Changing an antibody Fv against a Telluribacter response regulator

The surface that this antibody Fv covers on its target, a response regulator from Telluribacter, has three parts: the exposed face of a helix near the start of the chain, a strand beside it, and a patch where a loop enters a later helix. All structures and effects described here are computed, with no experiment to confirm them.

Target sequence: MIKNCLLIDDDIEDNFLFASALQEVAPSMVLDIEDSSVRALKRLQQDHQYCPELIFLDLNMPVLDGKECLVELRKIERFKKVPIIIYSTSSYKKDIVETEQLGSSGYIIKPSGYKEIVAKLREALYSFSGTDTKNTMDAGSI

Starting Fv: VH: DVQLQESGPSLVKPSQTLSLTCSVTGDSITKKINSWIRKFPGNRLEYMGFVFYDEDTFYNPSLKSRISITRDTSKNQYYLDLNSVTTEDTATYYCANGTIAYWGQGTLVTVSA VL: DIVLTQSPATLSVTPGNSVSLSCRASQSSTNFFHWYQQKSHESPRLLIKYVATLESGIPSRFSGSGSGTDFTLSINSVETEDFGMYFCQQHDPFLLTFGGGTKLEIK

Here is the predicted structure of the unmutated complex.
């Protein structure tokens, strides 16, 4: 069972909604939020005791965007098989295809309604719960 | 810069409806969470609720039967209605974005006979 | 529901000295935990987000730490402009909940 996850997203409103929805879906889940991809990457590279079991990653971030961050995360040996789910407002097919090629484990288009956020998170946690193999989450959501 | 400004009555009688307006400049309310907070005498803060950009609302359960938050995107304004007020509703009322990173100046509303 | 207990209620300090303000949660939650400052006749402002991240424009003498249920705001070498109220805030599903505040005042 996944007990902790990391959200990398610089938007404080999106982070509030995500935290609310996650606590509804998995109240015992430990959520960590990093609002800077640069700071997140440095922490993950330097703190070998910090082992998120699931990562949600926004695409549009300053300095180091989500695609660049994904590339760097997959260079870290202990994160080669950790699920990384893109969580983005972008519905462009190009972004979905490119992030999959860069090593994402799934793609969620940020819903415009709170109940849909809950549903997407419940689905994602179910898909990666208790599996030792990479699951591909289809980018066709919303 | 985003600016939020509360307006409305400073005195309301018990049992009436308290109605406040938040006017927002410097950004559109259309794609934002819009919230109301109040600060009681004695410095206690209470998050009252918000309206989501798809018009769904979420209210503090302690206020749910009495509170309404609505908006008018053409005026870039959103509103608080609090029904059936008592003296316990005397507070400084703030509008804020949903995560309360940006606050209005606040308006003191006194409920008394 | 999460209850935040701030201590002390009032903290008197001579400028130049360092202080720590405590906030204890009744149960664990996320790191969506923030510190706010409110000076007299002003609106609250965000100081520290996500436990330890300084908001843009906040002096580096402010720092935050903690995890689980115990959180601390530290001010290294307090300045005269730092006096006022300090509130912690925690995510509580669909809501934000606040501590009762700590008044930082001149000794």
């Amino acid at each position: 069972m996944i007990k902790n996850c990391l959200l990398i997203d610089d938007d404080i409103e999106d982070n509030f909604l995500f935290a609310s929805a996650l606590q509804e879906v998995a109240p015992s889940m430990v959520l960590d939020i990093e609002d800077s991809s640069v700071r997140a990457l440095k922490r993950l590279q330097q703190d070998h005791q910090y082992c998120p079991e699931l990562i949600f990653l926004d695409l549009n971030m300053p300095v180091l965007d989500g695609k660049e961050c994904l590339v760097e995360l997959r260079k870290i040996e202990r994160f080669k098989k950790v699920p990384i789910i893109i969580y983005s407002t972008s519905s462009y097919k190009k972004d979905i295809v490119e992030t999959e090629q860069l090593g994402s484990s799934g793609y969620i288009i940020k819903p415009s309604g709170y109940k849909e956020i809950v549903a997407k998170l419940r689905e994602a946690l179910y898909s990666f719960s208790g599996t030792d193999t990479k699951n591909t989450m289809d980018a066709g959501s919303i | 810069d985003v600016q939020l400004q509360e307006s409305g009555p400073s005195l309301v009688k018990p049992s009436q409806t308290l109605s406040l307006t938040c006017s927002v400049t410097g950004d559109s309310i259309t794609k934002k969470i819009n919230s109301w907070i109040r600060k009681f005498p004695g410095n206690r803060l209470e998050y009252m609720g918000f309206v989501f950009y798809d018009e769904d609302t979420f209210y503090n359960p302690s206020l749910k039967s009495r509170i309404s938050i609505t908006r008018d995107t053409s005026k870039n304004q959103y509103y608080l209605d609090l029904n059936s007020v008592t003296t316990e509703d005397t507070a400084t009322y703030y509008c804020a974005n949903g995560t309360i990173a940006y606050w209005g100046q606040g308006t003191l509303v006194t409920v008394s006979a | 529901d999460i209850v935040l207990t701030q201590s002390p209620a009032t903290l008197s300090v001579t400028p130049g000295n360092s202080v720590s303000l405590s906030c204890r949660a009744s149960q664990s939650s996320t790191n969506f935990f923030h510190w706010y400052q409110q000076k007299s006749h002003e609106s609250p402002r965000l100081l520290i987000k996500y436990v330890a991240t300084l908001e843009s424009g906040i002096p580096s003498r402010f720092s935050g730490s903690g995890s689980g249920t115990d959180f601390t705001l530290s001010i290294n070498s307090v300045e005269t402009e730092d006096f006022g109220m300090y509130f912690c805030q925690q995510h509580d599903p669909f809501l934000l909940t606040f501590g009762g505040g700590t008044k930082l005042e001149i000794k």

Numbering runs sequentially along each chain, not by an antibody convention. Binder residues are marked heavy-chain or light-chain, and unmarked residues belong to the target.

At the start, the heavy chain rests on Glu13, Phe16 and Leu17 of the helix and reaches the patch at Ser112 and Gly113. The light chain shares Phe16, follows the helix to Glu24 and lies along the strand from Leu31 toward Asp35. Each trial is built on, and compared with, the best design so far, called the incumbent.

The first trial is heavy-chain Y53R, in CDR-H2, where the tyrosine packs against Ser112. Bearing this substitution, the binder is predicted to bind more strongly, and it becomes the incumbent. The arginine keeps the packing and adds a hydrogen bond to the Ser112 backbone, while heavy-chain Asp56 gains one to the Tyr114 backbone. A long, flexible hydrogen-bond donor probably suits this exposed stretch of main chain.

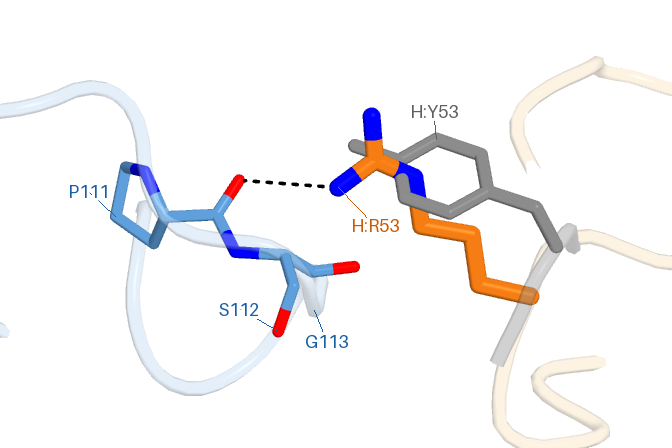
Heavy-chain Y53R beside Pro111, Ser112 and Gly113, with the old side chain gray, the new one orange and target residues blue. Here and below, any dashes link polar atoms that lie close in one sampled model; the text follows the consensus of the predictions, so the two can differ.

Next, heavy-chain R53L is paired with light-chain Y50P. The arginine holds Ser112, and the CDR-L2 tyrosine hydrogen-bonds to Asn15 while packing on Ile33 and Asp35. The double change hurts predicted binding severely and is dropped. No reliable pose emerges, so there are no new contacts to read. Neither replacement has a side chain that can hydrogen-bond, and proline also constrains the backbone, but either change could be responsible.

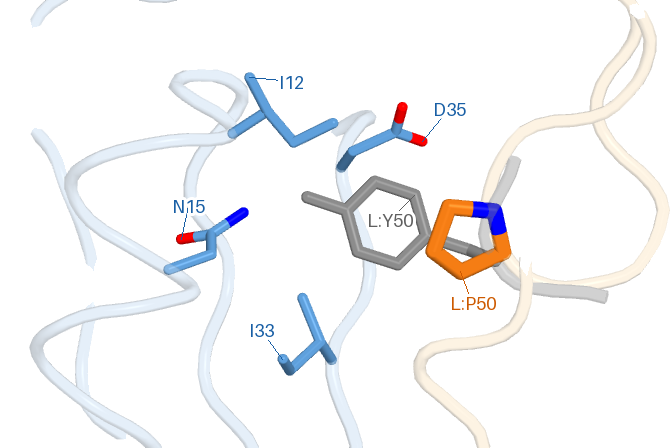
Light-chain Y50P, overlaid on the earlier pose, with Ile12, Asn15, Ile33 and Asp35.

Heavy-chain D56N comes with light-chain T30S. The aspartate bonds to the Tyr114 backbone, and the CDR-L1 threonine packs against Leu31. With both changes, the modelled complex seems more tightly bound, and this design takes over as incumbent. The serine still meets Leu31, but the asparagine has no lasting contact, and heavy-chain Arg53 lets go of Ser112. In exchange, heavy-chain Phe52 packs on Gly113 and Tyr114, and heavy-chain Thr99 on Glu13. The gain may come from this resettling, though it cannot be assigned to either change.

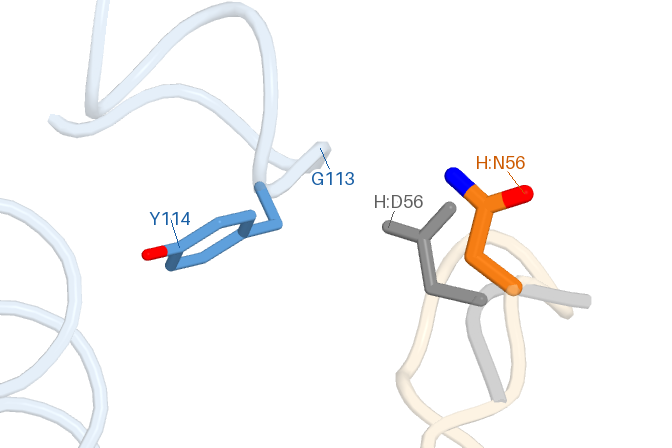
Heavy-chain D56N with Gly113 and Tyr114.

Light-chain F32I/T53S alters a phenylalanine that packs against Asn15, Phe16 and Ile33, and a threonine that only grazes Asp35 and Arg39. Per the model, binding moves sharply downward, so the incumbent stays. The serine hydrogen-bonds to both Asp35 and Arg39, but the isoleucine retains only Ile33. Backbone bonds from heavy-chain Gly98 to Glu13 and from light-chain Ser29 to Leu31 also vanish. New polar contacts at the rim apparently cannot make up for losses in the middle.

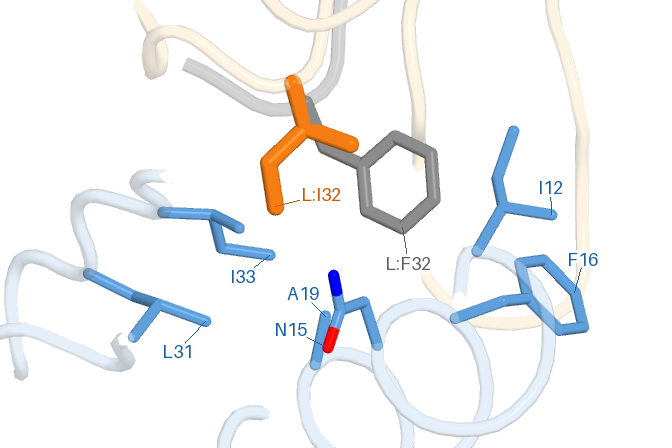
Light-chain F32I among Ile12, Asn15, Phe16, Ala19, Leu31 and Ile33.

Heavy-chain F52Y with light-chain F32L changes two aromatic rings, the first lying on Leu17, Gly113 and Tyr114, the second on Asn15, Phe16 and Ile33. The pair is predicted to be harmful to binding and is not kept. The tyrosine holds Leu17 but trades its other partners for Ser112, and the leucine loses Asn15. Either the added hydroxyl or the missing ring could account for the decline.

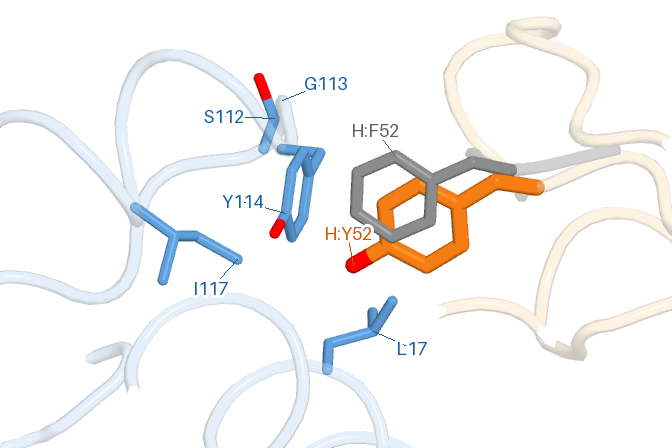
Heavy-chain F52Y with Leu17, Ser112, Gly113, Tyr114 and Ile117.

Another trial joins heavy-chain G98N to light-chain A52S. The CDR-H3 glycine bonds to Glu13 through its backbone, and the alanine has no regular partner. Following these changes, predicted binding is essentially unaltered, and the incumbent remains. The asparagine only brushes Glu13, and the serine finds nothing to hold. Heavy-chain Arg53 returns to Ser112 as heavy-chain Phe52 leaves Gly113 and Tyr114, so small gains and losses may cancel.

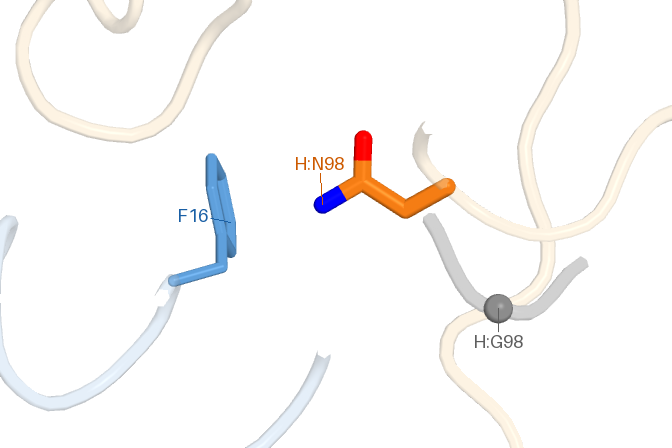
Heavy-chain G98N near Phe16, with the old binder overlaid on the new pose.

Heavy-chain F52L/G98N replaces the ring on Leu17, Gly113 and Tyr114 along with the glycine bonded to Glu13. Bearing these substitutions, the binder is expected to bind less strongly, and they are set aside. The asparagine preserves the backbone bond, whereas the leucine reaches only Leu17, and heavy-chain Thr99 stops packing on Glu13. Since G98N has just been tolerated in another pairing, the smaller side chain at heavy-chain position 52 is the likelier cause.

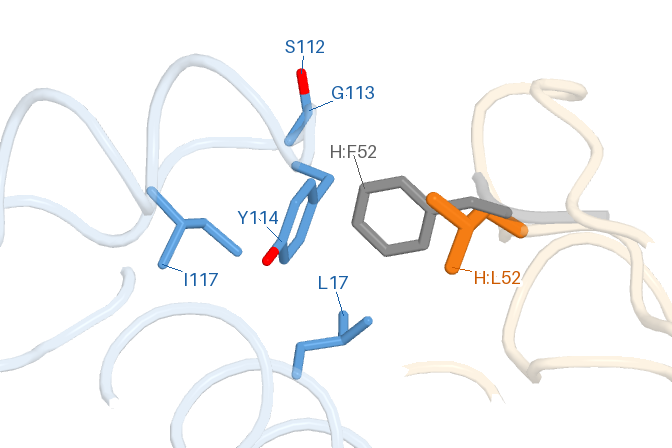
Heavy-chain F52L with Leu17, Ser112, Gly113, Tyr114 and Ile117.

Light-chain F32I now appears alone, removing the ring that touches Asn15, Phe16 and Ile33. The change hurts computed binding badly and is rejected. Again the isoleucine keeps only Ile33. Heavy-chain Gly98 loses its bond to Glu13, and light-chain Ser29 and Asn31 lose their backbone bonds to Leu31. This change is therefore enough to explain the loss seen with F32I/T53S. The broad ring seems to bridge helix and strand, steadying its neighbours in a way a short, branched side chain does not.

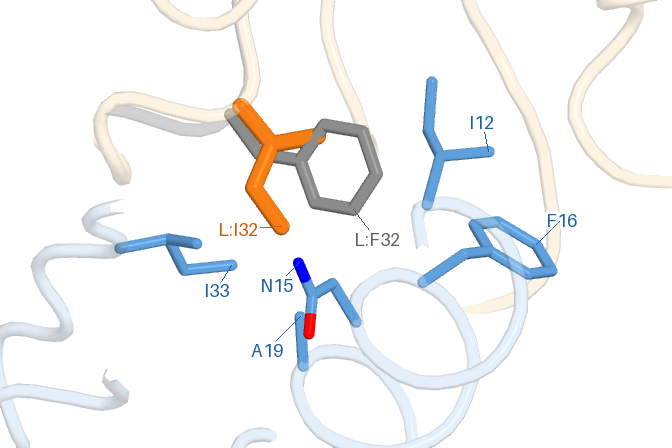
Light-chain F32I with Ile12, Asn15, Phe16, Ala19 and Ile33.

Heavy-chain G98N is also tried alone, at the glycine whose backbone bonds to Glu13. With it, the modelled complex seems about as tightly bound, and the incumbent is unchanged. The bond survives, heavy-chain Arg53 regains Ser112, and heavy-chain Phe52 loses Tyr114. A contact made by the main chain can outlast a side-chain swap, which probably explains the tolerance.

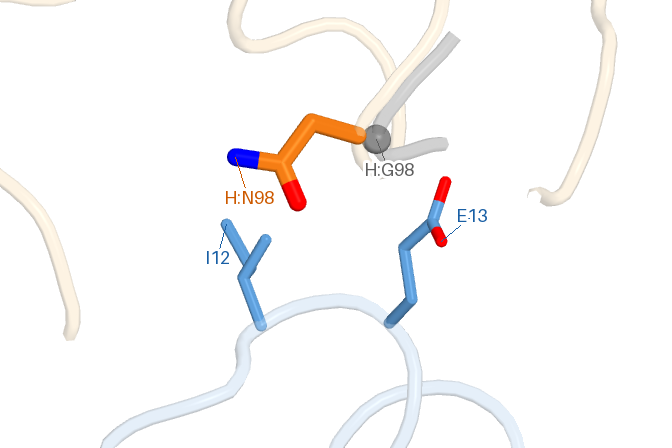
Heavy-chain G98N beside Ile12 and Glu13.

Light-chain S30L replaces the serine packed against Leu31. Per the model, binding moves far downward, and the serine stays. The leucine meets Ala19 instead, while light-chain Ser29 loses its backbone bond to Leu31, light-chain Asn31 its packing on Asp32, and heavy-chain Gly98 its bond to Glu13. Both threonine and serine sit against Leu31 here, so the larger leucine probably pushes CDR-L1 off the strand.

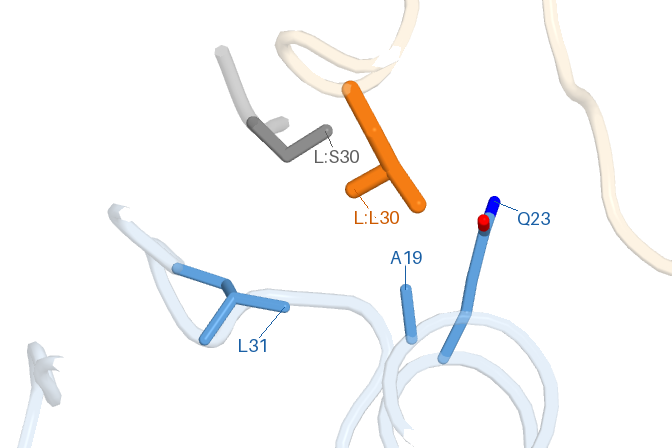
Light-chain S30L with Ala19, Gln23 and Leu31.

Heavy-chain E55G is combined with light-chain S29V. The glutamate has no consistent target contact, and the serine pairs backbone to backbone with Leu31. The combination is predicted to be very harmful to binding and is discarded. The complex has no dependable pose. Glycine could loosen CDR-H2, or the branched valine could disturb the pairing with the strand, but this trial cannot separate the two.

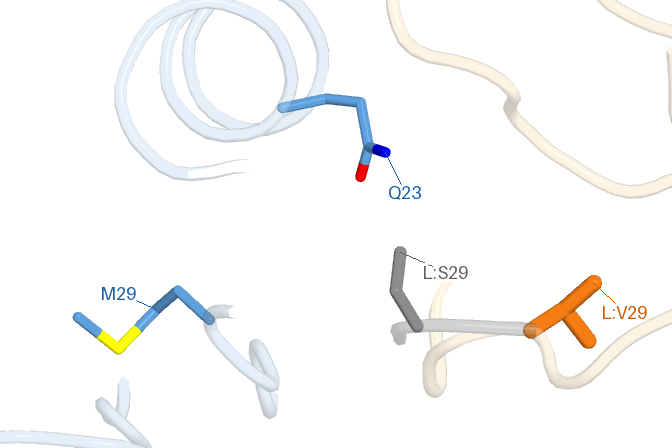
Light-chain S29V, overlaid on the earlier pose, near Gln23 and Met29.

Light-chain K49Y/L95Y changes a framework lysine that forms a salt bridge with Asp35 and a CDR-L3 leucine that lightly touches Phe16. Following these changes, predicted binding is greatly reduced, and neither is kept. The first tyrosine merely skims Asp35, the second has no stable contact, and heavy-chain contacts with Glu13, Gly113 and Tyr114 are lost. Removing the positive charge opposite Asp35 is a plausible cause, although the other tyrosine may contribute.

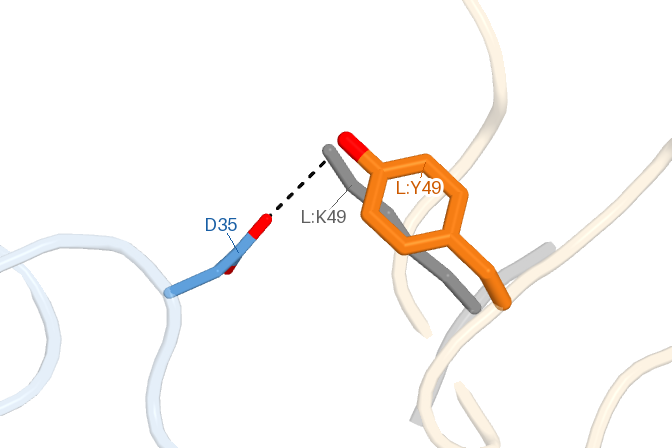
Light-chain K49Y opposite Asp35.

Heavy-chain G98L with light-chain S29V alters two residues that bond through their backbones, to Glu13 and Leu31 respectively. Bearing both substitutions, the binder is predicted to bind far less strongly, so the incumbent holds. The leucine packs on Phe16, but both backbone bonds disappear, and light-chain Ser30 comes away from Leu31. S29V has now featured in two large losses, which casts suspicion on it without isolating it.

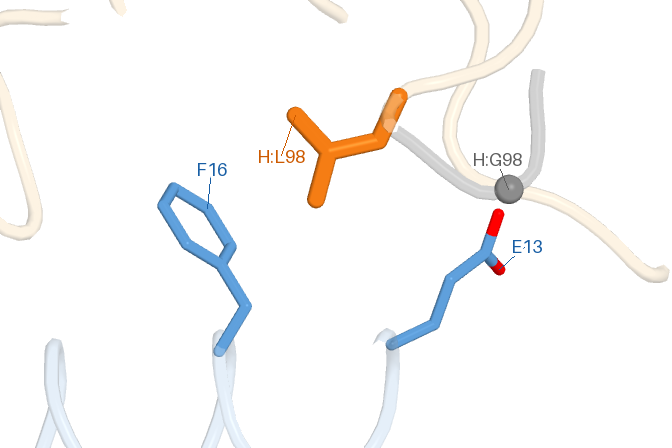
Heavy-chain G98L with Glu13 and Phe16, the old binder overlaid on the new pose.

Heavy-chain F50M accompanies light-chain Y50N. The phenylalanine rests on Phe16, and the tyrosine bonds to Asn15 and packs on Ile33 and Asp35. The double change hurts modelled binding greatly and is dropped. The local contacts hardly explain this, since both replacements keep their partners and the asparagine even adds a bond to Asp35. Elsewhere, heavy-chain Lys32 gains a salt bridge to Asp11, but heavy-chain Gly98 and light-chain Ser29 lose their backbone bonds. Smaller side chains may let the whole Fv shift.

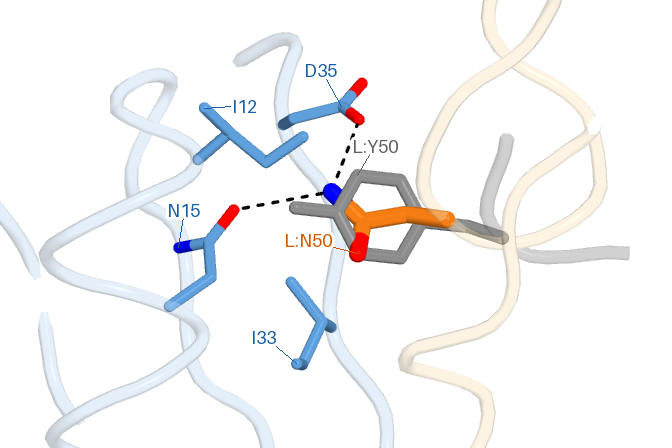
Light-chain Y50N with Ile12, Asn15, Ile33 and Asp35.

Light-chain F32I/F94L replaces the ring on Asn15, Phe16 and Ile33 and a CDR-L3 ring that packs on Tyr114. With both changes, the computed complex seems about as tightly bound, which leaves the incumbent in place. The isoleucine touches Ala19 and Ile33. The leucine keeps Tyr114, adds packing on Phe16 and Ser20, and bonds to Ser20 through its backbone. Because F32I alone is so costly, F94L appears to compensate, perhaps by gripping the helix from another side. Its effect without F32I is unknown.

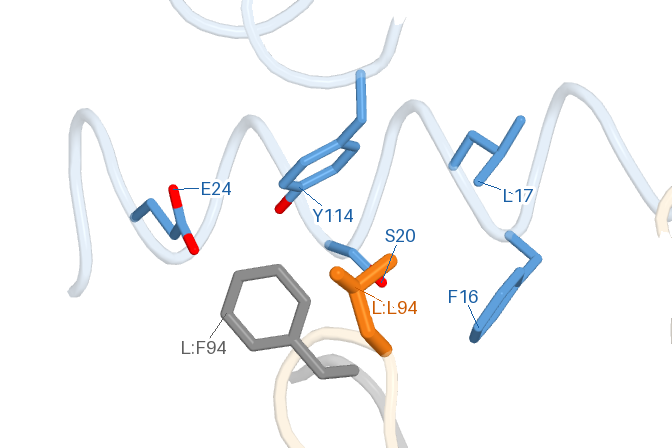
Light-chain F94L among Phe16, Leu17, Ser20, Glu24 and Tyr114.

Heavy-chain T99R is paired with light-chain Y50N. The threonine packs on Glu13 and Phe16 and bonds to Glu13 through its backbone, while the tyrosine meets Asn15, Ile33 and Asp35. Per the model, binding moves steeply downward, and the pair is rejected. No trustworthy pose is found. Arginine might seem a match for Glu13, yet it may be too bulky here, and Y50N has already appeared in one large loss.

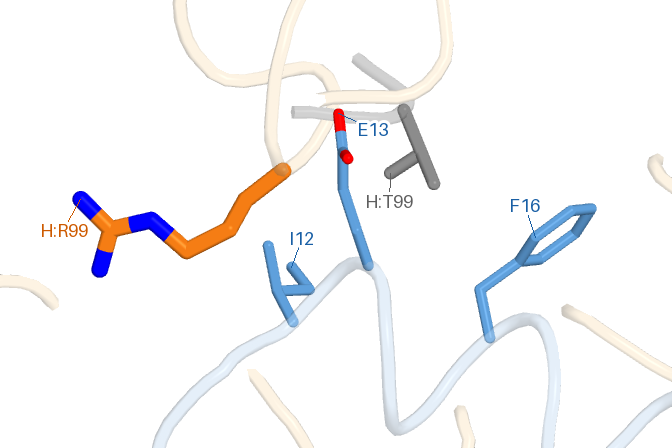
Heavy-chain T99R, overlaid on the earlier pose, with Ile12, Glu13 and Phe16.

Heavy-chain G98N is joined by light-chain P93I. The glycine bonds to Glu13, and the CDR-L3 proline packs against Gln23. The pair is predicted to be beneficial for binding and becomes the incumbent. The asparagine keeps the Glu13 bond, while the isoleucine packs on Glu24 and forms backbone hydrogen bonds to Ser20 and Gln23. Light-chain His91 gains Gln23 and light-chain Phe94 gains Phe16, although heavy-chain Phe50 and Phe52 give up some packing. Since G98N alone is neutral, P93I probably supplies the gain. Replacing proline frees a backbone NH and may let the loop settle against the helix.

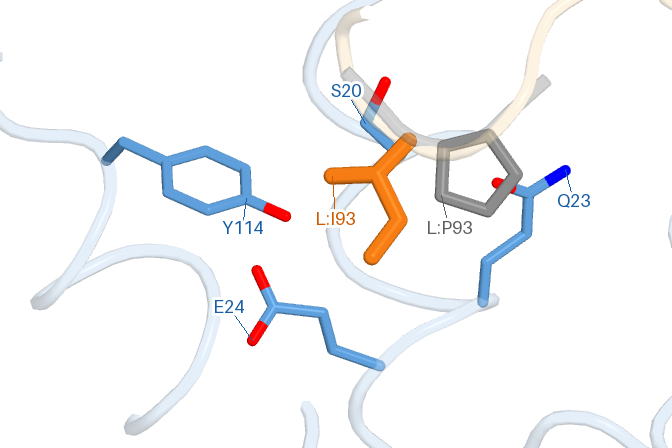
Light-chain P93I with Ser20, Gln23, Glu24 and Tyr114.

This design is the best overall, carrying heavy-chain Y53R/D56N/G98N and light-chain T30S/P93I. Its interface is modelled with confidence, and its predicted binding is far stronger than that of the starting Fv.

Final Fv: VH: DVQLQESGPSLVKPSQTLSLTCSVTGDSITKKINSWIRKFPGNRLEYMGFVFRDENTFYNPSLKSRISITRDTSKNQYYLDLNSVTTEDTATYYCANNTIAYWGQGTLVTVSA VL: DIVLTQSPATLSVTPGNSVSLSCRASQSSSNFFHWYQQKSHESPRLLIKYVATLESGIPSRFSGSGSGTDFTLSINSVETEDFGMYFCQQHDIFLLTFGGGTKLEIK

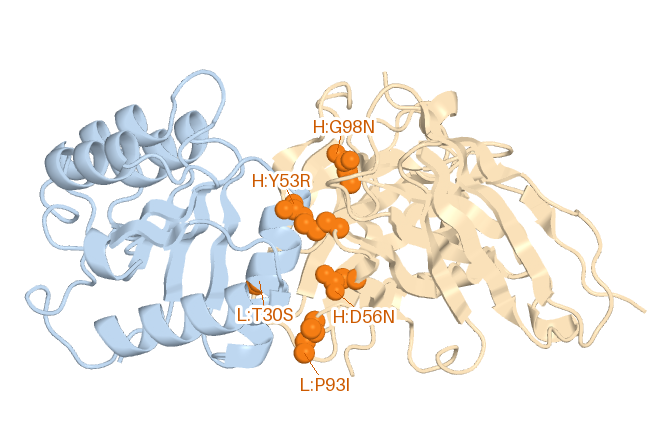
The final complex, with the target pale blue, the binder pale orange and side chains that differ from the start as orange spheres.

On this target, the predictions favor hydrophobic packing around Phe16 and Leu17, framed by backbone hydrogen bonds to Glu13, Ser20, Gln23 and Leu31. In the light chain, they favor phenylalanine at 32 to span helix and strand, a small side chain at 30, and isoleucine over proline at 93. With less certainty, because these were changed only in pairs, they favor serine at 29, lysine at 49 facing Asp35 and tyrosine at 50 beside Asn15. In the heavy chain, they favor arginine at 53 near Ser112 and accept glycine or asparagine at 98, with paired trials also pointing to phenylalanine at 52 and threonine at 99. The changes to avoid are those that crowd CDR-L1 against the strand, remove the charge opposite Asp35, or shrink a central aromatic ring without replacing its packing.